Tuning a minibinder against dynactin subunit 5

The target is dynactin subunit 5 from Caenorhabditis: MDLPIVYYDETEWAKTHTGNKVNKKHAIAGTQNILIAGKTIIEEGVTIRGDLATVKIGKYCVLKSRCNIRPCMKIFSKKPTMCNVMIGDYVFIEEECVVNAAQIYAFVHLGARAVLGNGCVIRECSRVLPDTVVPADALFPPYSTIGGNPAQVVGTEPRCTENLMMEAITMYYDNFVPKQRAIA

The starting minibinder is: MKKNHSKKELRIIVKLFIKLYEAIDELAEEGIISKKEKKEARKALRDLFYALFGVNILELILTGDYYNDYN

The predicted pose of the binder on its target:
């Protein structure tokens, strides 16, 4: 059985030539430094601070309402530097997440209200449980279930996570369609 | 979602279905089944779960509603 079809209002949403579906009520700054590969959904209230550093987002990502993507500052070779944010393909970010991570690898799910501390790295096929607080510079193995405050590895994600995430998010994207096709 | 089972029971069932997905993926990786057979088997598991519980297992897997008792 397929995921339910969700209709969006074309007066409130924009579709880019690479298939990104972006809610017009967003706080995206420094758009010249924001690279989105395509077929990504960005809901209302999402903040992306591309004015602070480059933010790269892969294909088939979902950024749910009011997420905050903010590059962090780190000291490299004794110099303070704003860190680029790298988000892989097939990343699903639930509502109200705060992302100060340096990197989120592909096939990652962030549960609602998760806080990713400055410069942390979330490896591929991992799941961050809701309300989790990941400390600065934390690094976990791939296929980690991450929970708690402070966050710890509390489990292991299935080996089939890549395939399951790809299938689920592709269907989610394909079923997110404009409400009034004739107007478009 | 139907409430025929406790949340704890549903989580166990979802985890068992995920093990079936893993087994199917492993069989395909080892060449025992084709890529077409893998796709058909995975679809059959999705259809079975929906027939039993009235909800798409991919939705549960995506949201993680099966990881703890507090969701």
């Amino acid at each position: 059985m397929d995921l339910p079809i969700v209709y969006y209002d074309e007066t409130e949403w924009a579709k880019t030539h690479t298939g990104n579906k972006v809610n017009k009520k967003h706080a995206i700054a420094g758009t010249q430094n924001i690279l989105i590969a395509g077929k990504t959904i960005i809901e209302e209230g999402v903040t992306i601070r591309g004015d602070l550093a480059t933010v790269k987002i892969g294909k088939y990502c979902v950024l749910k309402s009011r997420c905050n993507i903010r590059p962090c500052m780190k000291i490299f070779s004794k110099k303070p530097t704003m860190c680029n944010v790298m988000i892989g393909d097939y990343v699903f970010i639930e509502e109200e997440c705060v992302v100060n991570a340096a990197q989120i690898y592909a096939f990652v799910h962030l549960g609602a209200r998760a806080v990713l501390g400055n410069g942390c790295v979330i490896r591929e096929c991992s799941r961050v449980l809701p309300d989790t607080v990941v400390p600065a510079d934390a690094l976990f193995p791939p296929y980690s279930t991450i929970g708690g405050n402070p966050a710890q590895v509390v489990g292991t994600e299935p080996r089939c996570t890549e395939n399951l995430m790809m299938e689920a998010i592709t269907m989610y994207y394909d079923n997110f369609v404009p409400k009034q096709r004739a107007i478009a | 979602m139907k409430k025929n089972h406790s949340k704890k029971e549903l989580r166990i069932i979802v985890k068992l279905f995920i093990k079936l997905y893993e087994a199917i993926d492993e069989l395909a990786e080892e060449g025992i089944i084709s890529k077409k057979e893998k796709k058909e088997a995975r679809k059959a598991l999705r259809d079975l779960f929906y027939a039993l519980f009235g909800v798409n297992i991919l939705e549960l897997i995506l949201t993680g509603d099966y990881y703890n008792d507090y969701n």

Every structure and binding outcome described here is predicted by computation rather than measured.

1. The first round makes Glu26→Asp in the binder's first helix, where the glutamate forms a salt bridge with target Arg159. Would this variant be a stronger or a weaker candidate for binding? Stronger, the prediction suggests, and it becomes the best design so far. Asp26 keeps the bridge, and binder Glu22 now pairs with the same arginine. The shorter acid may hold Arg159 where both carboxylates can reach it.

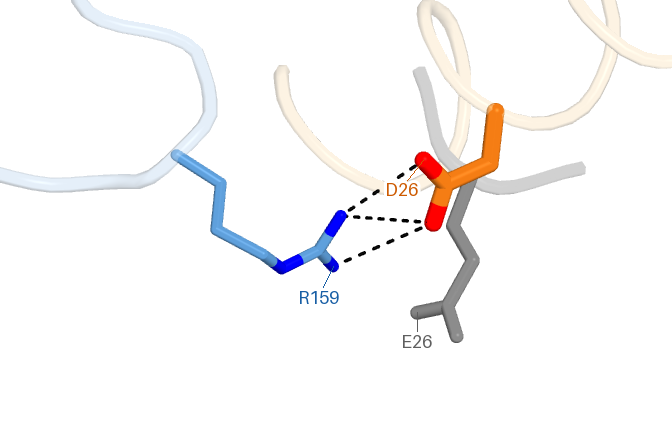
Glu26→Asp beside target Arg159, with the old side chain in gray, the new one in orange and the target residue in blue. Here and below, any dashes link polar atoms that lie close in one sampled model; a bond that most other predictions lack is treated as absent in the text.

2. Asn56→Pro alters a binder loop residue that hydrogen-bonds to the backbone of target Met1 and Asp2. Which better describes the variant, stronger than the best design so far or weaker? Neither: its predicted binding is about equal, and Asn56 stays. Proline rests against target Asp2, binder Ile18 meets target Leu164, and binder Asp47 comes near the like charge of Asp2. New packing may offset the lost hydrogen bonds.

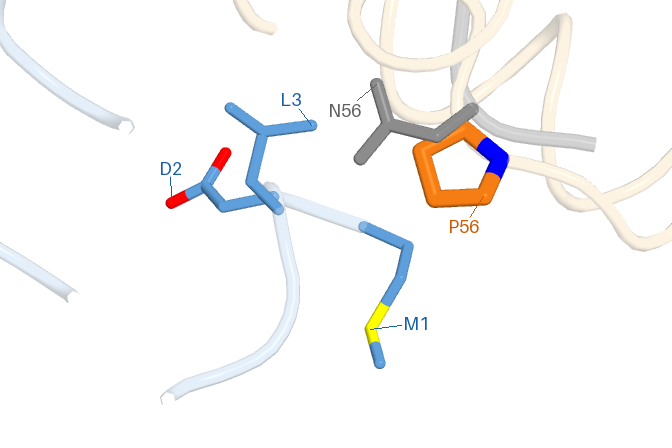
Asn56→Pro with target Met1, Asp2 and Leu3.

3. Asp25→Ser and Thr63→Ser come together. Binder Asp25 lies against target Asn163 and hydrogen-bonds to it, while Thr63, in the third helix, only grazes target Glu94, His109 and Arg127. What does the pair do to binding? It enhances predicted binding, and both substitutions are carried forward. The serines hardly engage the target, but binder Lys38 gains a hydrogen bond to target Asn163, binder Lys43 a salt bridge with target Asp2, and binder Glu59 a contact with target Pro4. The benefit looks indirect and cannot be assigned to either serine.

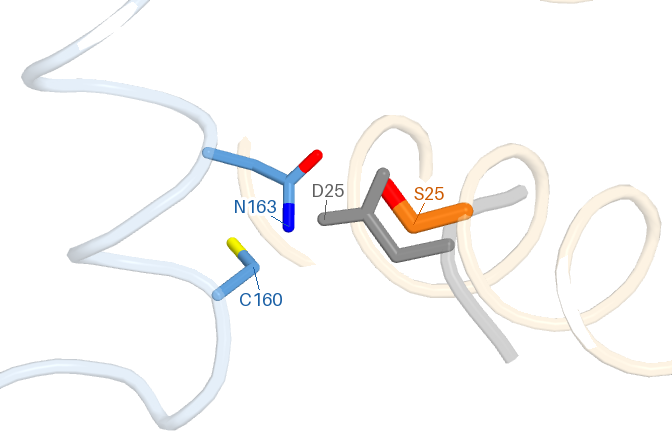
Asp25→Ser with target Cys160 and Asn163.

4. Tyr67→Glu replaces a binder loop residue that lies across target Arg127, Leu129 and Thr145 and hydrogen-bonds to target Glu157. Would this make a stronger or a weaker candidate? Weaker, by the prediction, so Tyr67 remains. The glutamate finds no lasting partner. Although an acid might seem suited to the nearby arginine, this patch probably needs the broad surface of a ring, and Glu157 may repel another negative charge.

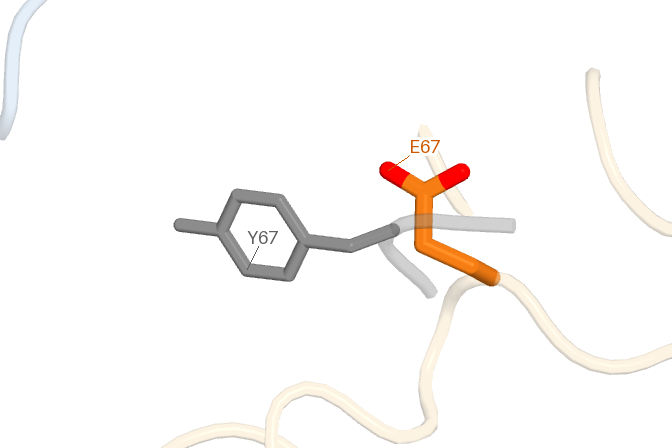
Tyr67→Glu, with the old binder laid onto the new pose and no target residue near enough to draw.

5. Leu62→Phe falls in the binder's third helix, where leucine nestles against target Phe92, Ala168 and Tyr172 and makes a backbone hydrogen bond to target His109. Is the variant better described as a stronger binder or a weaker one? A far weaker one in the model, and Leu62 is retained. The ring contacts target Phe92, His109, Met165 and Ala168, but the hydrogen bond and the Tyr172 contact disappear. Shape seems to matter here as well as hydrophobicity.

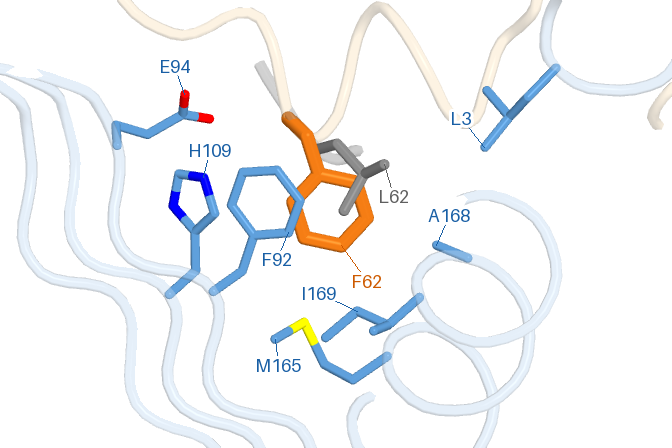
Leu62→Phe among target residues including Phe92, His109, Met165 and Ala168.

6. This round combines Ser25→Asn with Arg42→Tyr. Binder Ser25 just brushes target Asn163, and Arg42, in the second helix, forms a salt bridge with target Glu167. How does binding respond? It is predicted to stay about the same, and neither substitution is kept. Asn25 touches target Cys160 and hydrogen-bonds to Asn163, which Tyr42 also leans on. The Glu167 bridge goes, as do those from binder Lys43 and Arg46 to target Asp2, so gains and losses plausibly cancel.

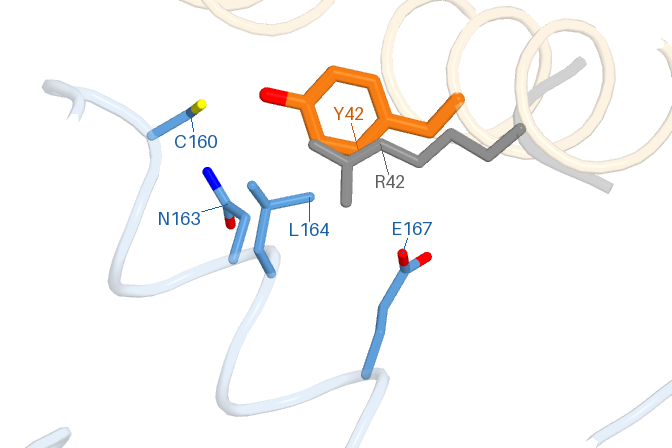
Arg42→Tyr with target Cys160, Asn163, Leu164 and Glu167.

7. Asn56→Arg returns to the binder loop residue that holds the backbone of target Met1 and Asp2. Would arginine give a stronger or a weaker candidate? A much weaker one, as computed, and it is set aside. Arg56 makes no stable contact and the binder shifts. Its Tyr21 and Tyr50 gain contacts, but its Lys38, Arg42 and Lys43 lose polar links. Since proline is tolerated here, arginine's length or charge is a likelier cause than the missing hydrogen bonds.

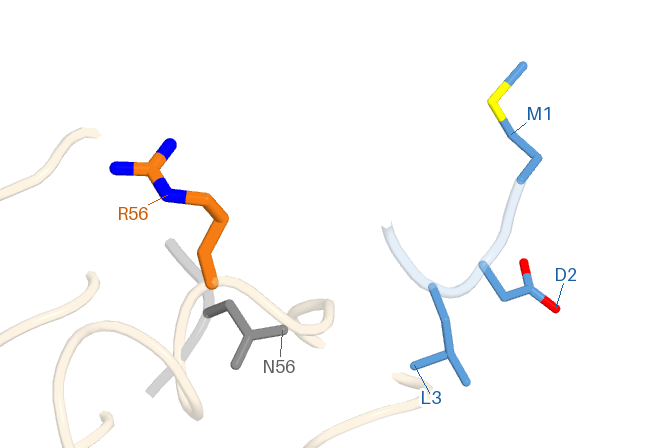
Asn56→Arg with target Met1, Asp2 and Leu3.

8. Asn56→Arg is now paired with Tyr70→Gly, replacing both the asparagine beside target Met1 and Asp2 and a binder loop ring that rests on target Leu129 and Val154. Which fits this variant, stronger or weaker than the best design so far? Far weaker in the prediction, so both are dropped. Neither new residue holds on to the target, and the binder shifts with the same gains and losses elsewhere as in round 7. Arginine alone could account for this, leaving glycine's effect unclear.

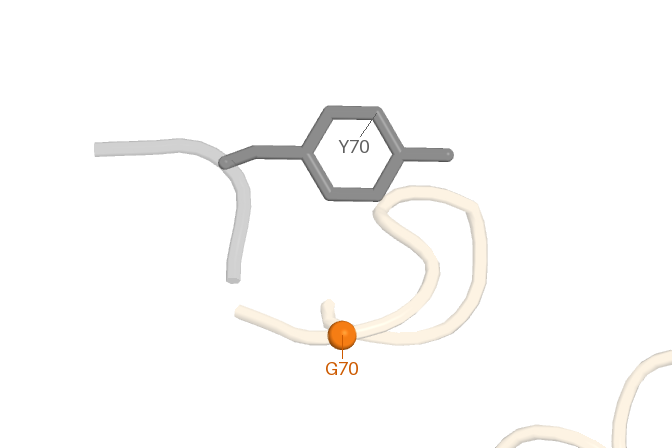
Tyr70→Gly, with the old binder overlaid on the new pose and no target residue close enough to show.

9. Asp26→Leu and Arg42→Ser replace binder residues that form salt bridges with target Arg159 and Glu167, respectively. What do they do to binding? They impair it in the model and are not adopted. Leu26 has no steady partner, Ser42 scarcely reaches Glu167, and binder Glu22 also loses its bridge to Arg159. Lost charge pairing is the likely cost, though this round cannot divide it between the substitutions.

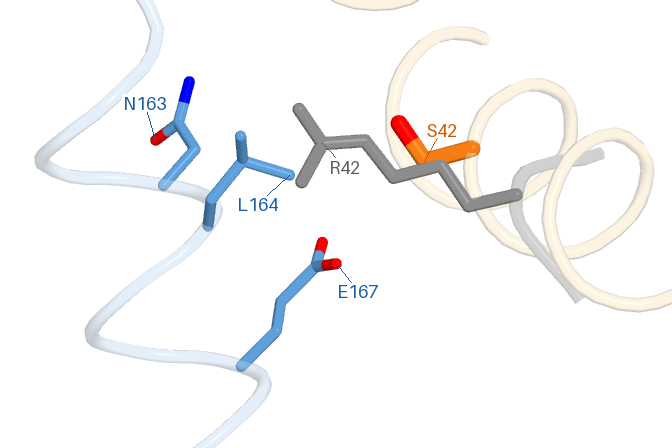
Arg42→Ser with target Asn163, Leu164 and Glu167.

10. Glu22→Asp shortens an acid in the binder's first helix that lies against target Arg159 and Cys160, with both a salt bridge to the arginine and a hydrogen bond to its backbone. Would the shorter version be a stronger or a weaker candidate? Much weaker, the prediction indicates, so Glu22 stays. Aspartate keeps the bridge and packing but bonds to the backbone of Cys160 instead, while binder Lys38, Glu59 and Tyr70 lose contacts. Its shorter reach may pull the wider interface out of alignment.

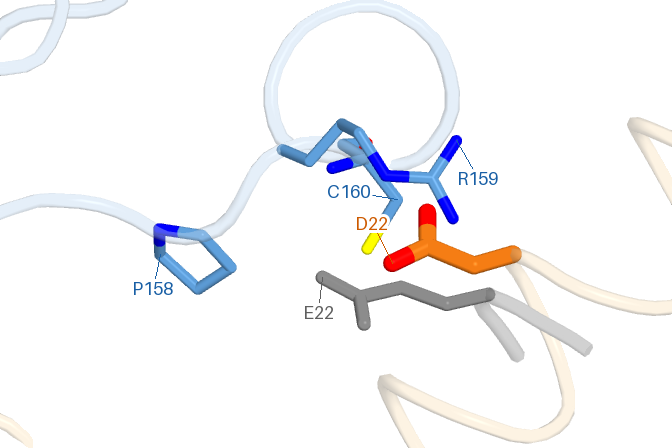
Glu22→Asp with target Pro158, Arg159 and Cys160.

11. Asp26→Gln puts a neutral amide in place of the other binder acid paired with target Arg159. Is the result a stronger binder or a weaker one? A weaker one, as modelled, and Asp26 is kept. Glutamine makes no lasting contact, and binder Glu22 again lets go of Arg159, as in round 9. A short acid at position 26 appears to support both salt bridges.

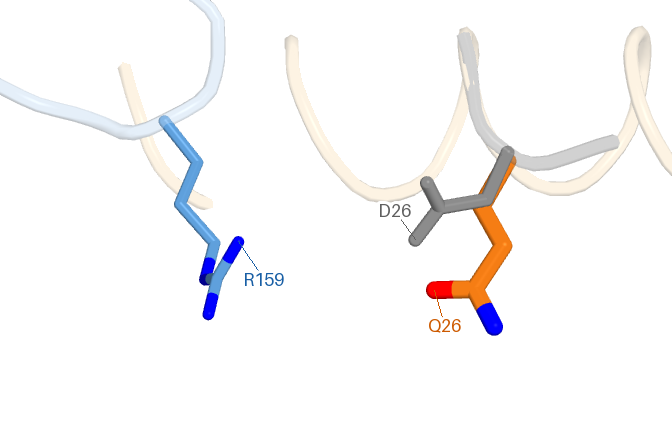
Asp26→Gln beside target Arg159.

12. Ser25→Glu and Tyr70→Arg change the binder serine that skims target Asn163 and the ring that covers target Leu129 and Val154. What happens to binding? The prediction leaves it essentially unchanged, and the best design so far stands. Glu25 settles against Asn163, while Arg70 sits near the like charge of target Arg113. Either the ring is dispensable or other gains, including a hydrogen bond from binder Arg46 to the backbone of target Met1, make up for it.

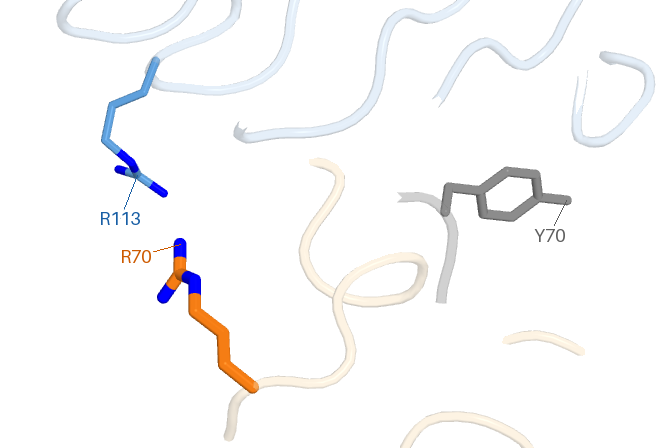
Tyr70→Arg near target Arg113, with the old binder laid onto the new pose.

13. Glu59→Trp enlarges a residue in the binder's third helix that touches target Leu3 and Pro4. Would this be a stronger or a weaker candidate? Weaker, according to the model, so Glu59 remains. Tryptophan contacts target Leu3 and Tyr172, but binder Lys43 and Arg46 lose their bridges to target Asp2, and binder Lys38 its bond to target Asn163. The bulky ring may disturb how the target's N-terminus lies against the binder.

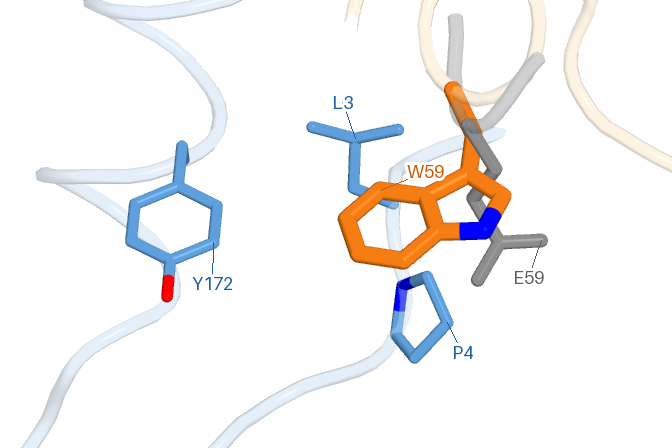
Glu59→Trp with target Leu3, Pro4 and Tyr172.

14. Leu62→Asn comes with Tyr70→Lys. The binder's leucine sits against target Phe92, Ala168 and Tyr172, and its tyrosine against target Leu129 and Val154. Which describes the variant better, stronger or weaker? Far weaker by prediction, and neither substitution survives. The binder cannot be placed reliably, so its new contacts are unknown. Putting polar side chains on two hydrophobic patches is a plausible cause, though their effects cannot be separated.

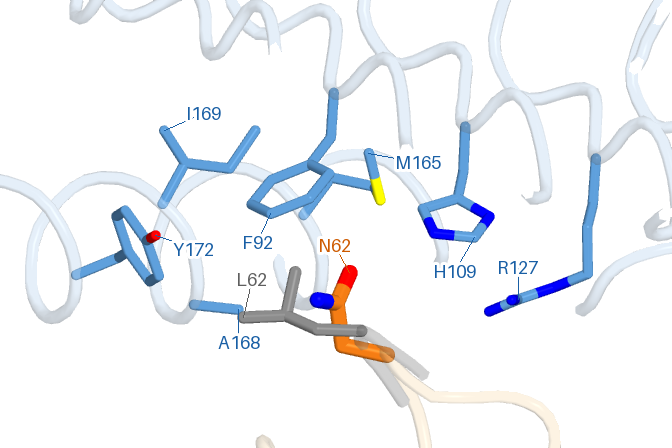
Leu62→Asn with target residues including Phe92, His109, Ala168 and Tyr172.

15. Asp47→Asn and Tyr67→Asp arrive together. Asp47, in the binder's second helix, hydrogen-bonds to the backbone of target Met1, while binder Tyr67 engages target Arg127, Leu129, Thr145 and Glu157. What is the effect on binding? Predicted binding is severely impaired, and both are discarded. Asn47 keeps its hydrogen bond, whereas Asp67 gives up the ring's contacts and brings a negative charge close to Glu157. Round 4 makes position 67 the likelier cause, without excluding position 47.

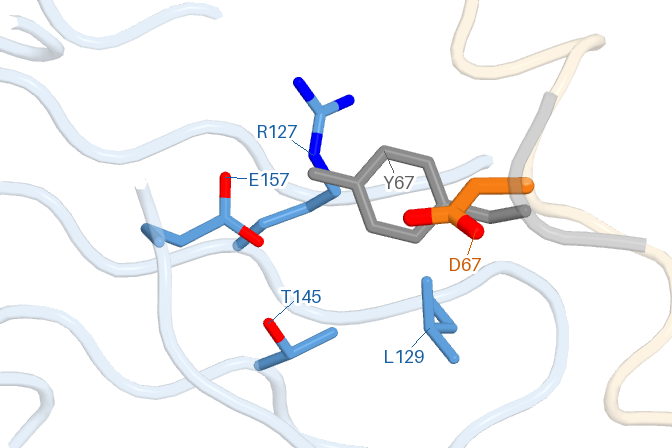
Tyr67→Asp with target Arg127, Leu129, Thr145 and Glu157.

16. Phe17→Tyr adds a hydroxyl to a ring in the binder's first helix that has no regular contact with the target. Would this variant be a stronger or a weaker candidate? Far stronger, the prediction says, and the substitution is kept. Tyr17 only brushes target Leu164, but binder Ile18 and Tyr21 now press against target Cys160, and Tyr21 hydrogen-bonds to the backbone of target Asn163. Binder Lys38, Arg42 and Asn56 lose polar links. The helix may seat more snugly, though the contacts do not fully explain so large a gain.

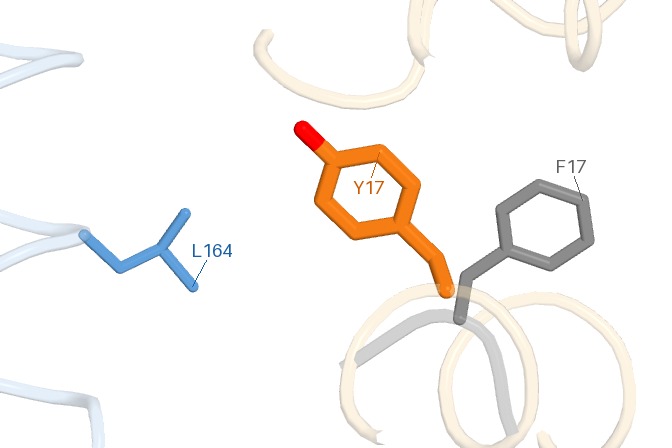
Phe17→Tyr beside target Leu164.

The best design overall carries Phe17→Tyr, Asp25→Ser, Glu26→Asp and Thr63→Ser. It has a confidently modelled interface and is predicted to bind far better than the starting design.

Its sequence is: MKKNHSKKELRIIVKLYIKLYEAISDLAEEGIISKKEKKEARKALRDLFYALFGVNILELILSGDYYNDYN

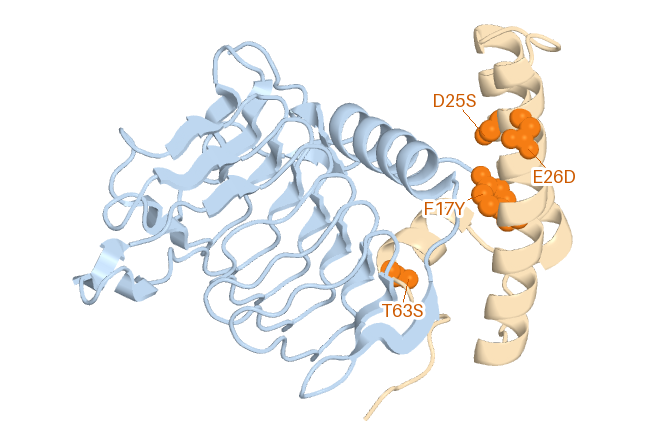
The final complex, with the target in pale blue, the binder in pale orange and the side chains that differ from the start as orange spheres.

What, then, does this target want from a binder? Along the binder's first helix, the predictions favor two acids of particular lengths facing target Arg159: glutamate at 22 and aspartate at 26. They also favor tyrosine over phenylalanine at 17, with binder Ile18 and Tyr21 lying against the surface around target Cys160. In the third helix they prefer leucine at 62, fitted against target Phe92 and Ala168, and in the following loop tyrosine at 67, spread over target Arg127, Leu129 and Thr145. Binder Lys43 and Arg46 supply positive charge near target Asp2, though neither is varied here.

The predictions leave more freedom at binder positions 25, 42 and 70, at least in certain paired substitutions, and accept either asparagine or proline at 56. They disfavor shortening the acid at 22, neutralizing 26, and placing arginine at 56, tryptophan at 59 or an acid at 67. At position 62 they argue against phenylalanine, and probably against a polar side chain too.